# Fitting a helical minibinder to a Sel1 repeat protein

This site asks a binder to cover aromatic and aliphatic side chains while satisfying the charges around them, with arginine and lysine in some places and glutamate and aspartate in others. The target is a Sel1 repeat family protein from Nitrospina sp., possibly a single domain of it, and the binder is a helical minibinder of 89 residues. All structures and binding outcomes here are computational estimates, and none has been measured.

Target sequence: MLASAPVYADDFQDGQNAYRRGEYRVAFEKFKSLAQEGNPQAQWLLSGLYARGMGVARDYVEALMWSAIAGANGVEIAIIGRDMLQKQMAPNQVNDAYKQAREWMKEFNKN

Starting binder: MVEELKELIKRLIKLMARVIESGNINAMFQILYGIEIMIDRIEEELKKLEEEEEEDNEEEIEELEELLKLLKKLRKIILKAMEEEEEKQ

The two are predicted to dock like this:
Amino acid sequence: MLASAPVYADDFQDGQNAYRRGEYRVAFEKFKSLAQEGNPQAQWLLSGLYARGMGVARDYVEALMWSAIAGANGVEIAIIGRDMLQKQMAPNQVNDAYKQAREWMKEFNKN
Amino acid sequence: MVEELKELIKRLIKLMARVIESGNINAMFQILYGIEIMIDRIEEELKKLEEEEEEDNEEEIEELEELLKLLKKLRKIILKAMEEEEEKQ
Repeated sequence: MLASAPVYADDFQDGQNAYRRGEYRVAFEKFKSLAQEGNPQAQWLLSGLYARGMGVARDYVEALMWSAIAGANGVEIAIIGRDMLQKQMAPNQVNDAYKQAREWMKEFNKN
Repeated sequence: MVEELKELIKRLIKLMARVIESGNINAMFQILYGIEIMIDRIEEELKKLEEEEEEDNEEEIEELEELLKLLKKLRKIILKAMEEEEEKQ
């Protein structure tokens, strides 16, 4: 007997495909959802969409926040990206981003 | 500053070499993504320096342009590696 269950789409692959096709709003929505669910690679890709203003208004505070979260979750390239972003941001923006990253990770780990 | 960017690019090159050797296409895509971010940031800094109309910016502009050329070469390398790996799979 084969149980019929919903087949969940691979939203990460869908987001990457949208990005490669230049469909950045679609990629942003996919990566934002996956990043909130804790997907480290999506957190890194979301950071870049914010940094470049692709599919979403450019926001360096959000970009640094998500690169810091992705780096803490082991994404090595995100550590390089985090270090680059903060060197070109005002100190209060850097502090805001790290505060938000800590608060997000604290809330995420409650569950 | 240019010296800090040079150090970051050295770290990128080391990571890129390990990722290419691994054959992990998804990791290669993440590297390409990082290269694009670095290119955009350098292009933005160049635009800022050119708008400031200061003559003592010429050396910094030249150095940033050399780093930009390097990053564009690294982008070509990672794209070729991804294409070659896709042909194997």

Each mutant is built on the best design so far, called the incumbent, and is compared with it. Mutations always refer to the binder.

## L8H/Q30A

Think of L8H/Q30A as a predicted downgrade to binding. On binder helix 1, L8 lies against target I80, D83 and M84, and histidine loses the D83 contact. On helix 2, alanine keeps Q30's backbone hydrogen bond to target W44 but gives up its packing against Q41 and W44. Binder N26 gains contacts with target F12 and Q16, apparently too little to compensate. Either mutation could be responsible, and neither is kept.

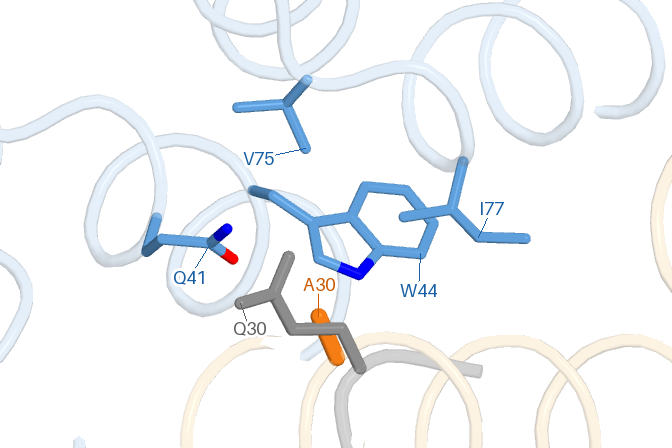
Q30A beside target Q41, W44, V75 and I77, with the old side chain gray, the new one orange and target residues blue. Only one of the repeated predictions is pictured each time, with dashes for its possible hydrogen bonds; a bond that most other predictions lack is treated as absent in the text.

## F29Y/Q30V

Assessed by prediction, F29Y/Q30V underperforms the incumbent by a wide margin. Binder F29 normally rests against target Q16, Y19 and L45, with binder Q30 against target Q41 and W44. The mutant cannot be placed reliably on the target, so its contacts are unknown. The added hydroxyl may fit poorly, or the branched valine may disturb helix 2. The starting design stays.

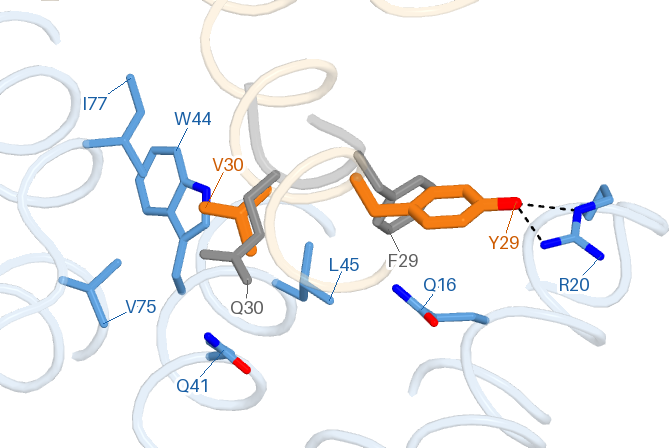
F29Y/Q30V with target Q16, R20, Q41, W44 and L45 among the surrounding residues.

## R18M/F29I

Given R18M/F29I, the model expects greatly diminished binding. Methionine removes the salt bridge between R18, on binder helix 1, and target E76. Isoleucine only grazes target Q16 and R20, abandoning the phenyl ring's contacts with Y19 and L45. One turn along, binder Y33 loses its contact with target G48 and its hydrogen bonds to the L45 and L49 backbone. Both helices lose interactions, so the cost may be shared. The pair is dropped.

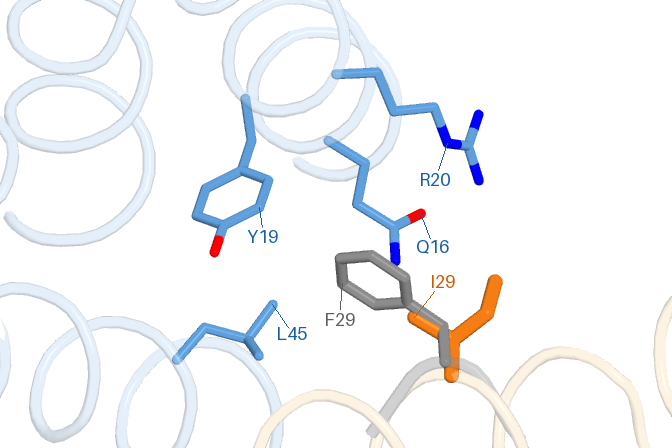
F29I near target Q16, Y19, R20 and L45.

## A17K

The short version for A17K: likely no change in predicted binding. Neither alanine nor lysine at this helix 1 position makes a lasting contact with the target, which probably explains why the extra length and charge are tolerated. Binder I31 loses contact with target I77 at no evident cost. The incumbent keeps A17.

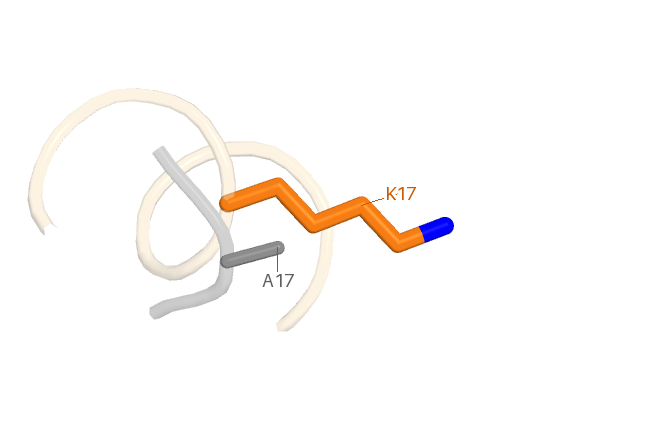
A17K, with no target residue close enough to be drawn.

## R18H

R18H is best read as a downgrade to modelled binding. Arginine reaches target E76 and forms a salt bridge, whereas histidine, shorter and mostly uncharged at neutral pH, finds no stable partner. Binder M1 picks up a contact with target Q88, but this seems a poor exchange for the charge pair. R18 is retained.

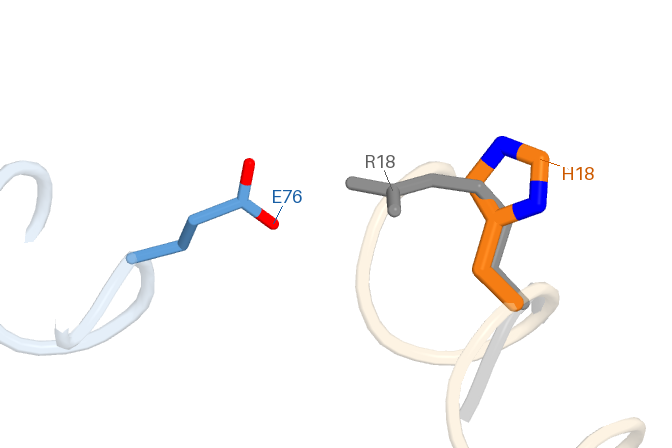
R18H and target E76.

## R18H/I37Q

With R18H/I37Q, the binder is predicted to perform like the incumbent. The bridge to target E76 disappears again. On helix 2, I37 contacts target W44, G48, R52 and M84, while glutamine keeps only R52.

Since R18H alone fares worse, I37Q appears to make up the difference, though its reduced contacts do not explain how. A polar amide might be a more comfortable neighbor for the target arginine. The tie leaves the incumbent in place.

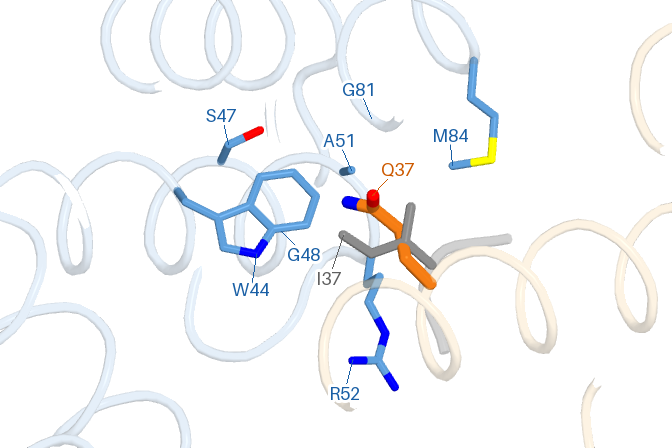
I37Q among target residues including W44, G48, R52 and M84.

## M38V

Given M38V, expected binding is diminished. Both side chains touch target M84 from helix 2, but the mutant lacks the salt bridge between binder E4 and target K87. Valine is shorter than methionine and less suited to a helix, so it may subtly alter how the binder sits. The mutation is discarded.

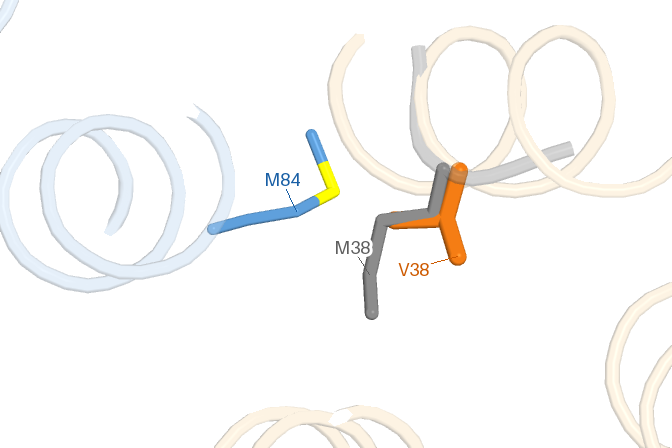
M38V next to target M84.

## L8V/L15K

In short, L8V/L15K is predicted to bind far worse. In the incumbent, these helix 1 leucines cover one target helix, L8 at I80, D83 and M84, and L15 at E76 and I77. The mutant yields no trustworthy bound structure. Lysine could in principle pair with target E76, but a charge beside I77, together with a smaller residue at binder position 8, plausibly spoils the nonpolar face. Both leucines stay.

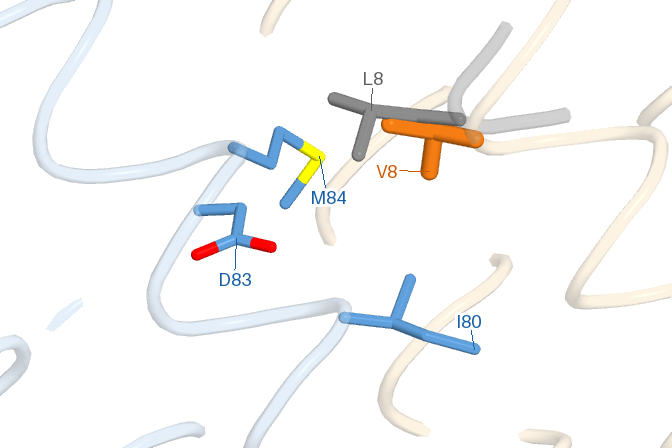
L8V with target I80, D83 and M84.

## N26Y/R41E

Think of N26Y/R41E as a step down in computed binding. On helix 2, N26 brushes target Q16, and tyrosine only skims Q13 and Q16. Glutamate preserves R41's hydrogen bonding to target Y60 and Q88 and its contact with M84, but no longer lies closely against Y60 or Q88. Lost packing or reversed charge may matter, although the tyrosine's effect cannot be separated out. Neither mutation is carried forward.

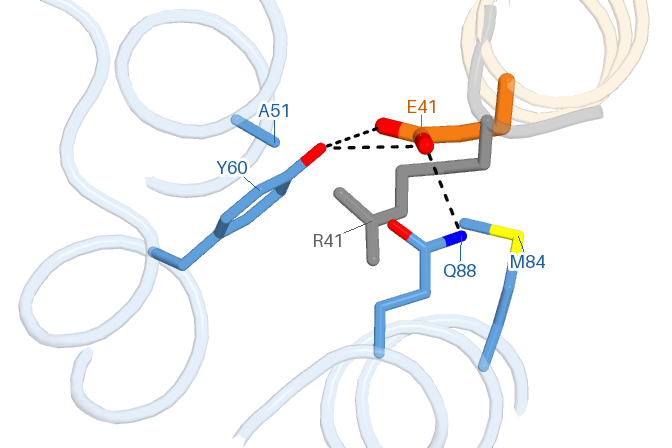
R41E near target A51, Y60, M84 and Q88.

## L15A

Assessed alone, L15A falls far short of the incumbent in predicted binding. Leucine fits against target E76 and I77, whereas alanine hardly reaches E76 and loses I77 entirely. A methyl group probably leaves a gap where leucine shields the target isoleucine from water. This single mutation marks binder L15 as a likely hydrophobic anchor, and leucine is retained.

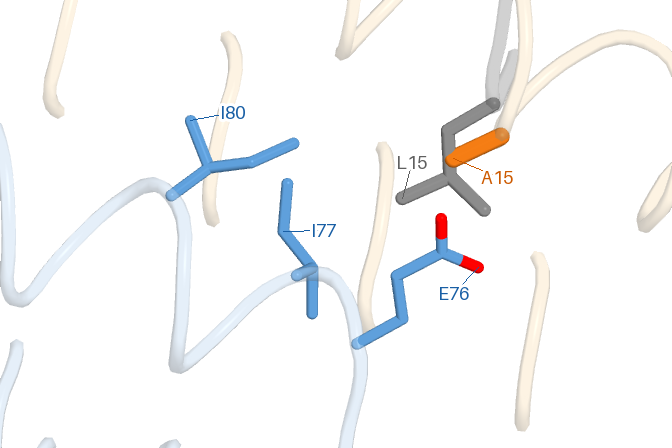
L15A beside target E76, I77 and I80.

## E44D/E87A

Given E44D/E87A, the model expects essentially unaltered binding. Aspartate on helix 2 maintains E44's salt bridge with target R58 despite its shorter reach. Position 87, on helix 3, has no persistent target contact before or after. Binder E36 settles against target R52 without a clear benefit, and the incumbent stands.

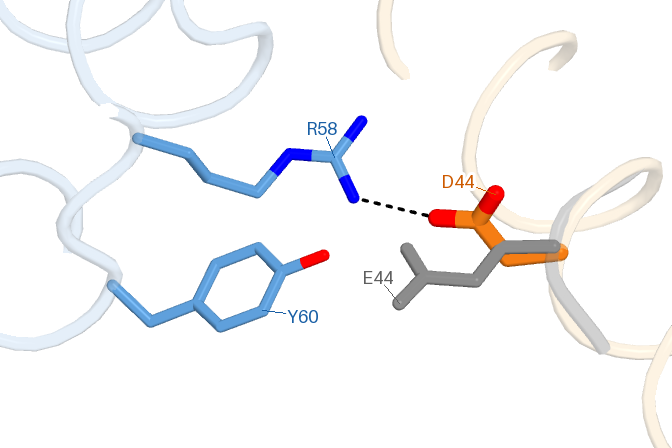
E44D with target R58 and Y60.

## E44Q

The short version for E44Q: predicted binding is about the same. The neutral amide loses the salt bridge to target R58 and only lightly contacts R58 and Y60. The bridge from binder D40 to target R52 also disappears. These charge pairs seem to contribute little, perhaps because water solvates the separated partners nearly as well. E44Q is not adopted.

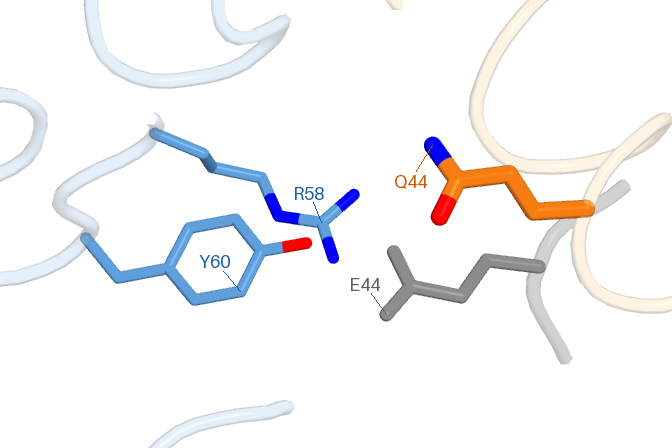
E44Q with target R58 and Y60.

## L5F/L15A

Think of L5F/L15A as a large predicted downgrade. Alanine again loses target I77 and makes only glancing contact with E76. At position 5 of helix 1, phenylalanine merely grazes target M84, as leucine does. Neither the larger ring nor a new contact between binder Y33 and target L49 rescues the design. L15A alone is enough for a loss of this kind, and the pair is dropped.

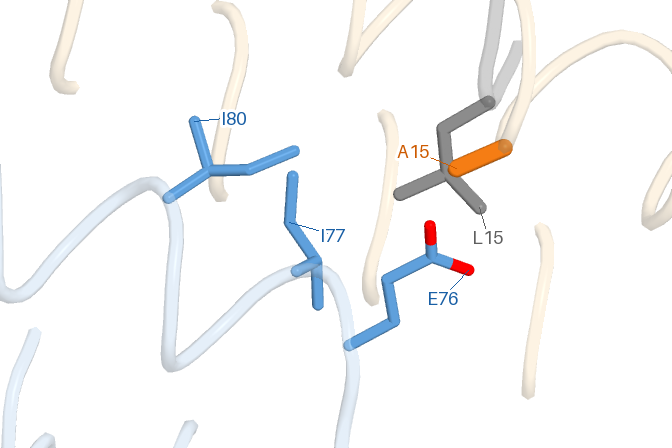
L15A in the double mutant, with target E76, I77 and I80.

## E36V

Assessed computationally, E36V performs like the incumbent. Glutamate and valine both sit at the fringe of target R52, so the helix 2 acid has no established salt bridge to lose. Binder M1 and L5 gain contacts with target Q88 and M84, respectively, to little effect. The starting design remains the incumbent.

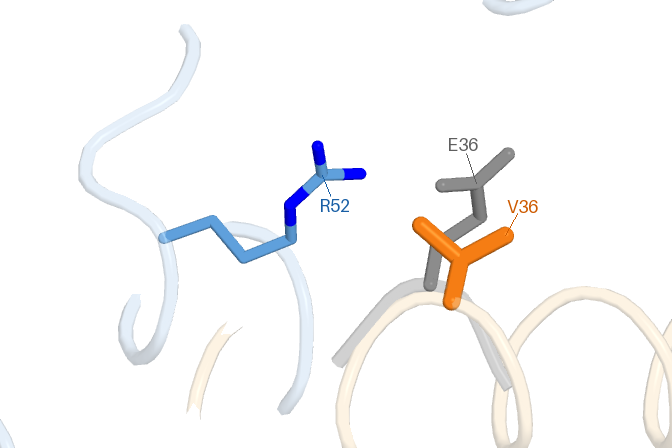
E36V near target R52.

## E36D

Given E36D, the model expects improved binding. Aspartate, like glutamate, makes only marginal contact with target R52, and binder I31 loses target I77, so these contacts do not explain the gain. Because valine makes no difference here, shortening alone seems insufficient. A carboxylate held closer to the backbone may sit more favorably near the arginine. E36D is carried forward as the new incumbent.

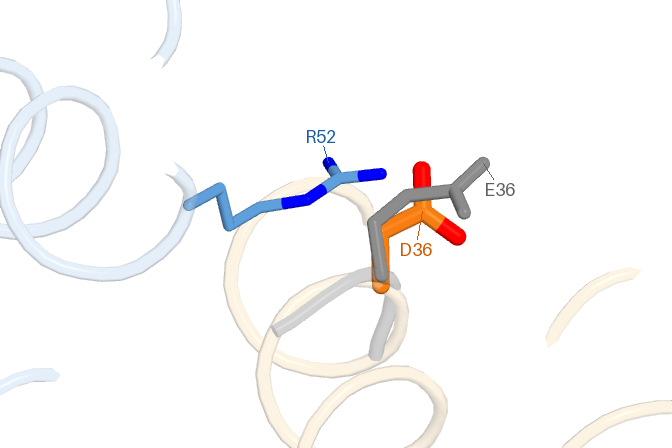
E36D near target R52.

## L5K/D40T

For L5K/D40T, the prediction in brief is worse binding. In the E36D incumbent, L5 rests on target M84, and lysine keeps that contact. D40, on helix 2, lies against target R52 and forms a salt bridge with R58. Threonine stays against R52 and hydrogen bonds to it, but loses the bridge.

Binder R41 also loses its packing with target M84 and its hydrogen bond to Q88. New contacts from binder D36, M38 and I42 to target R52, I80 and M84, respectively, apparently fail to compensate. Neither mutation is isolated, and the incumbent keeps only E36D.

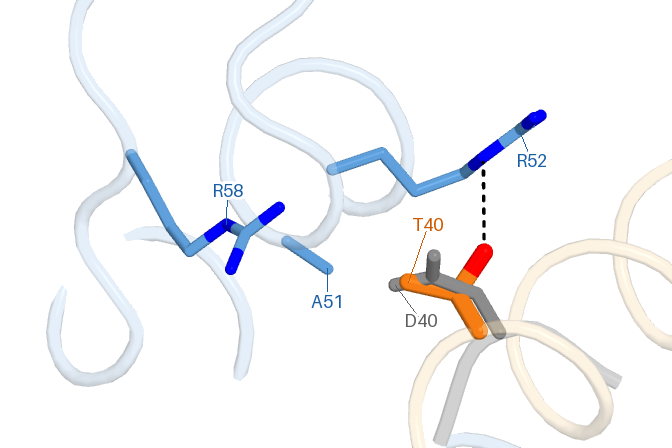
D40T with target A51, R52 and R58.

## L8H/Y33N

Think of L8H/Y33N as a predicted upgrade to binding. Histidine keeps L8's contacts with target D83 and M84 but releases I80. On helix 2, Y33 contacts target Y19, W44, L45 and G48 and hydrogen bonds to the backbone of L45 and L49. The smaller asparagine stays against target W44 and L45 and bonds to the W44 backbone instead.

Binder L12 and I31 now meet target I77, and binder N26 hydrogen bonds to target Q16. Meanwhile, binder I37 loses target R52 and binder R41 loses target Y60. Removing the bulky ring may let the helices settle differently, but neither mutation is tested alone, so the credit belongs to the pair. Both are kept.

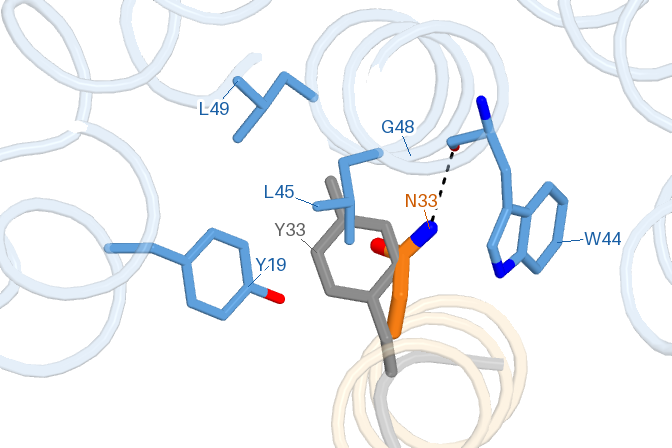
Y33N among target Y19, W44, L45, G48 and L49.

## L8H/Y33N/E36D together

The best design overall carries L8H/Y33N/E36D. It is predicted to bind far better than the start, with a confidently modelled interface. Here binder D36 forms a salt bridge with target R52 and a hydrogen bond to target Y19.

Final binder: MVEELKEHIKRLIKLMARVIESGNINAMFQILNGIDIMIDRIEEELKKLEEEEEEDNEEEIEELEELLKLLKKLRKIILKAMEEEEEKQ

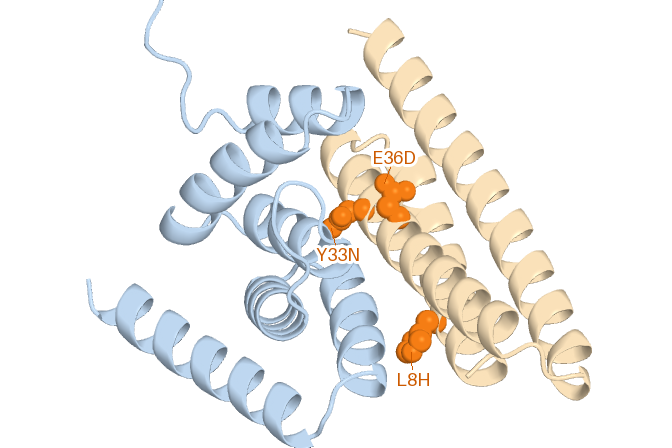
The whole complex, with the target pale blue, the binder pale orange and the L8H/Y33N/E36D side chains as orange spheres.

## What this target wants from a binder

On binder helix 1, the predictions favor a substantial hydrophobic residue at position 15 to cover target I77, and arginine at 18 to reach target E76. On helix 2, they favor aspartate at 36 near target R52, and methionine over valine at 38 against target M84. A compact polar residue at binder position 33, beside target W44, is favored together with histidine at 8. Binder F29, Q30, D40 and R41 look worth preserving, though that evidence comes only from double mutants.

Binder positions 17, 44 and 87 tolerate the substitutions tried, so even a modelled salt bridge such as E44's can be dispensable. The predictions argue most strongly against shrinking binder L15, and against paired mutations that disturb that leucine or the fit of binder F29 against target Y19 and L45.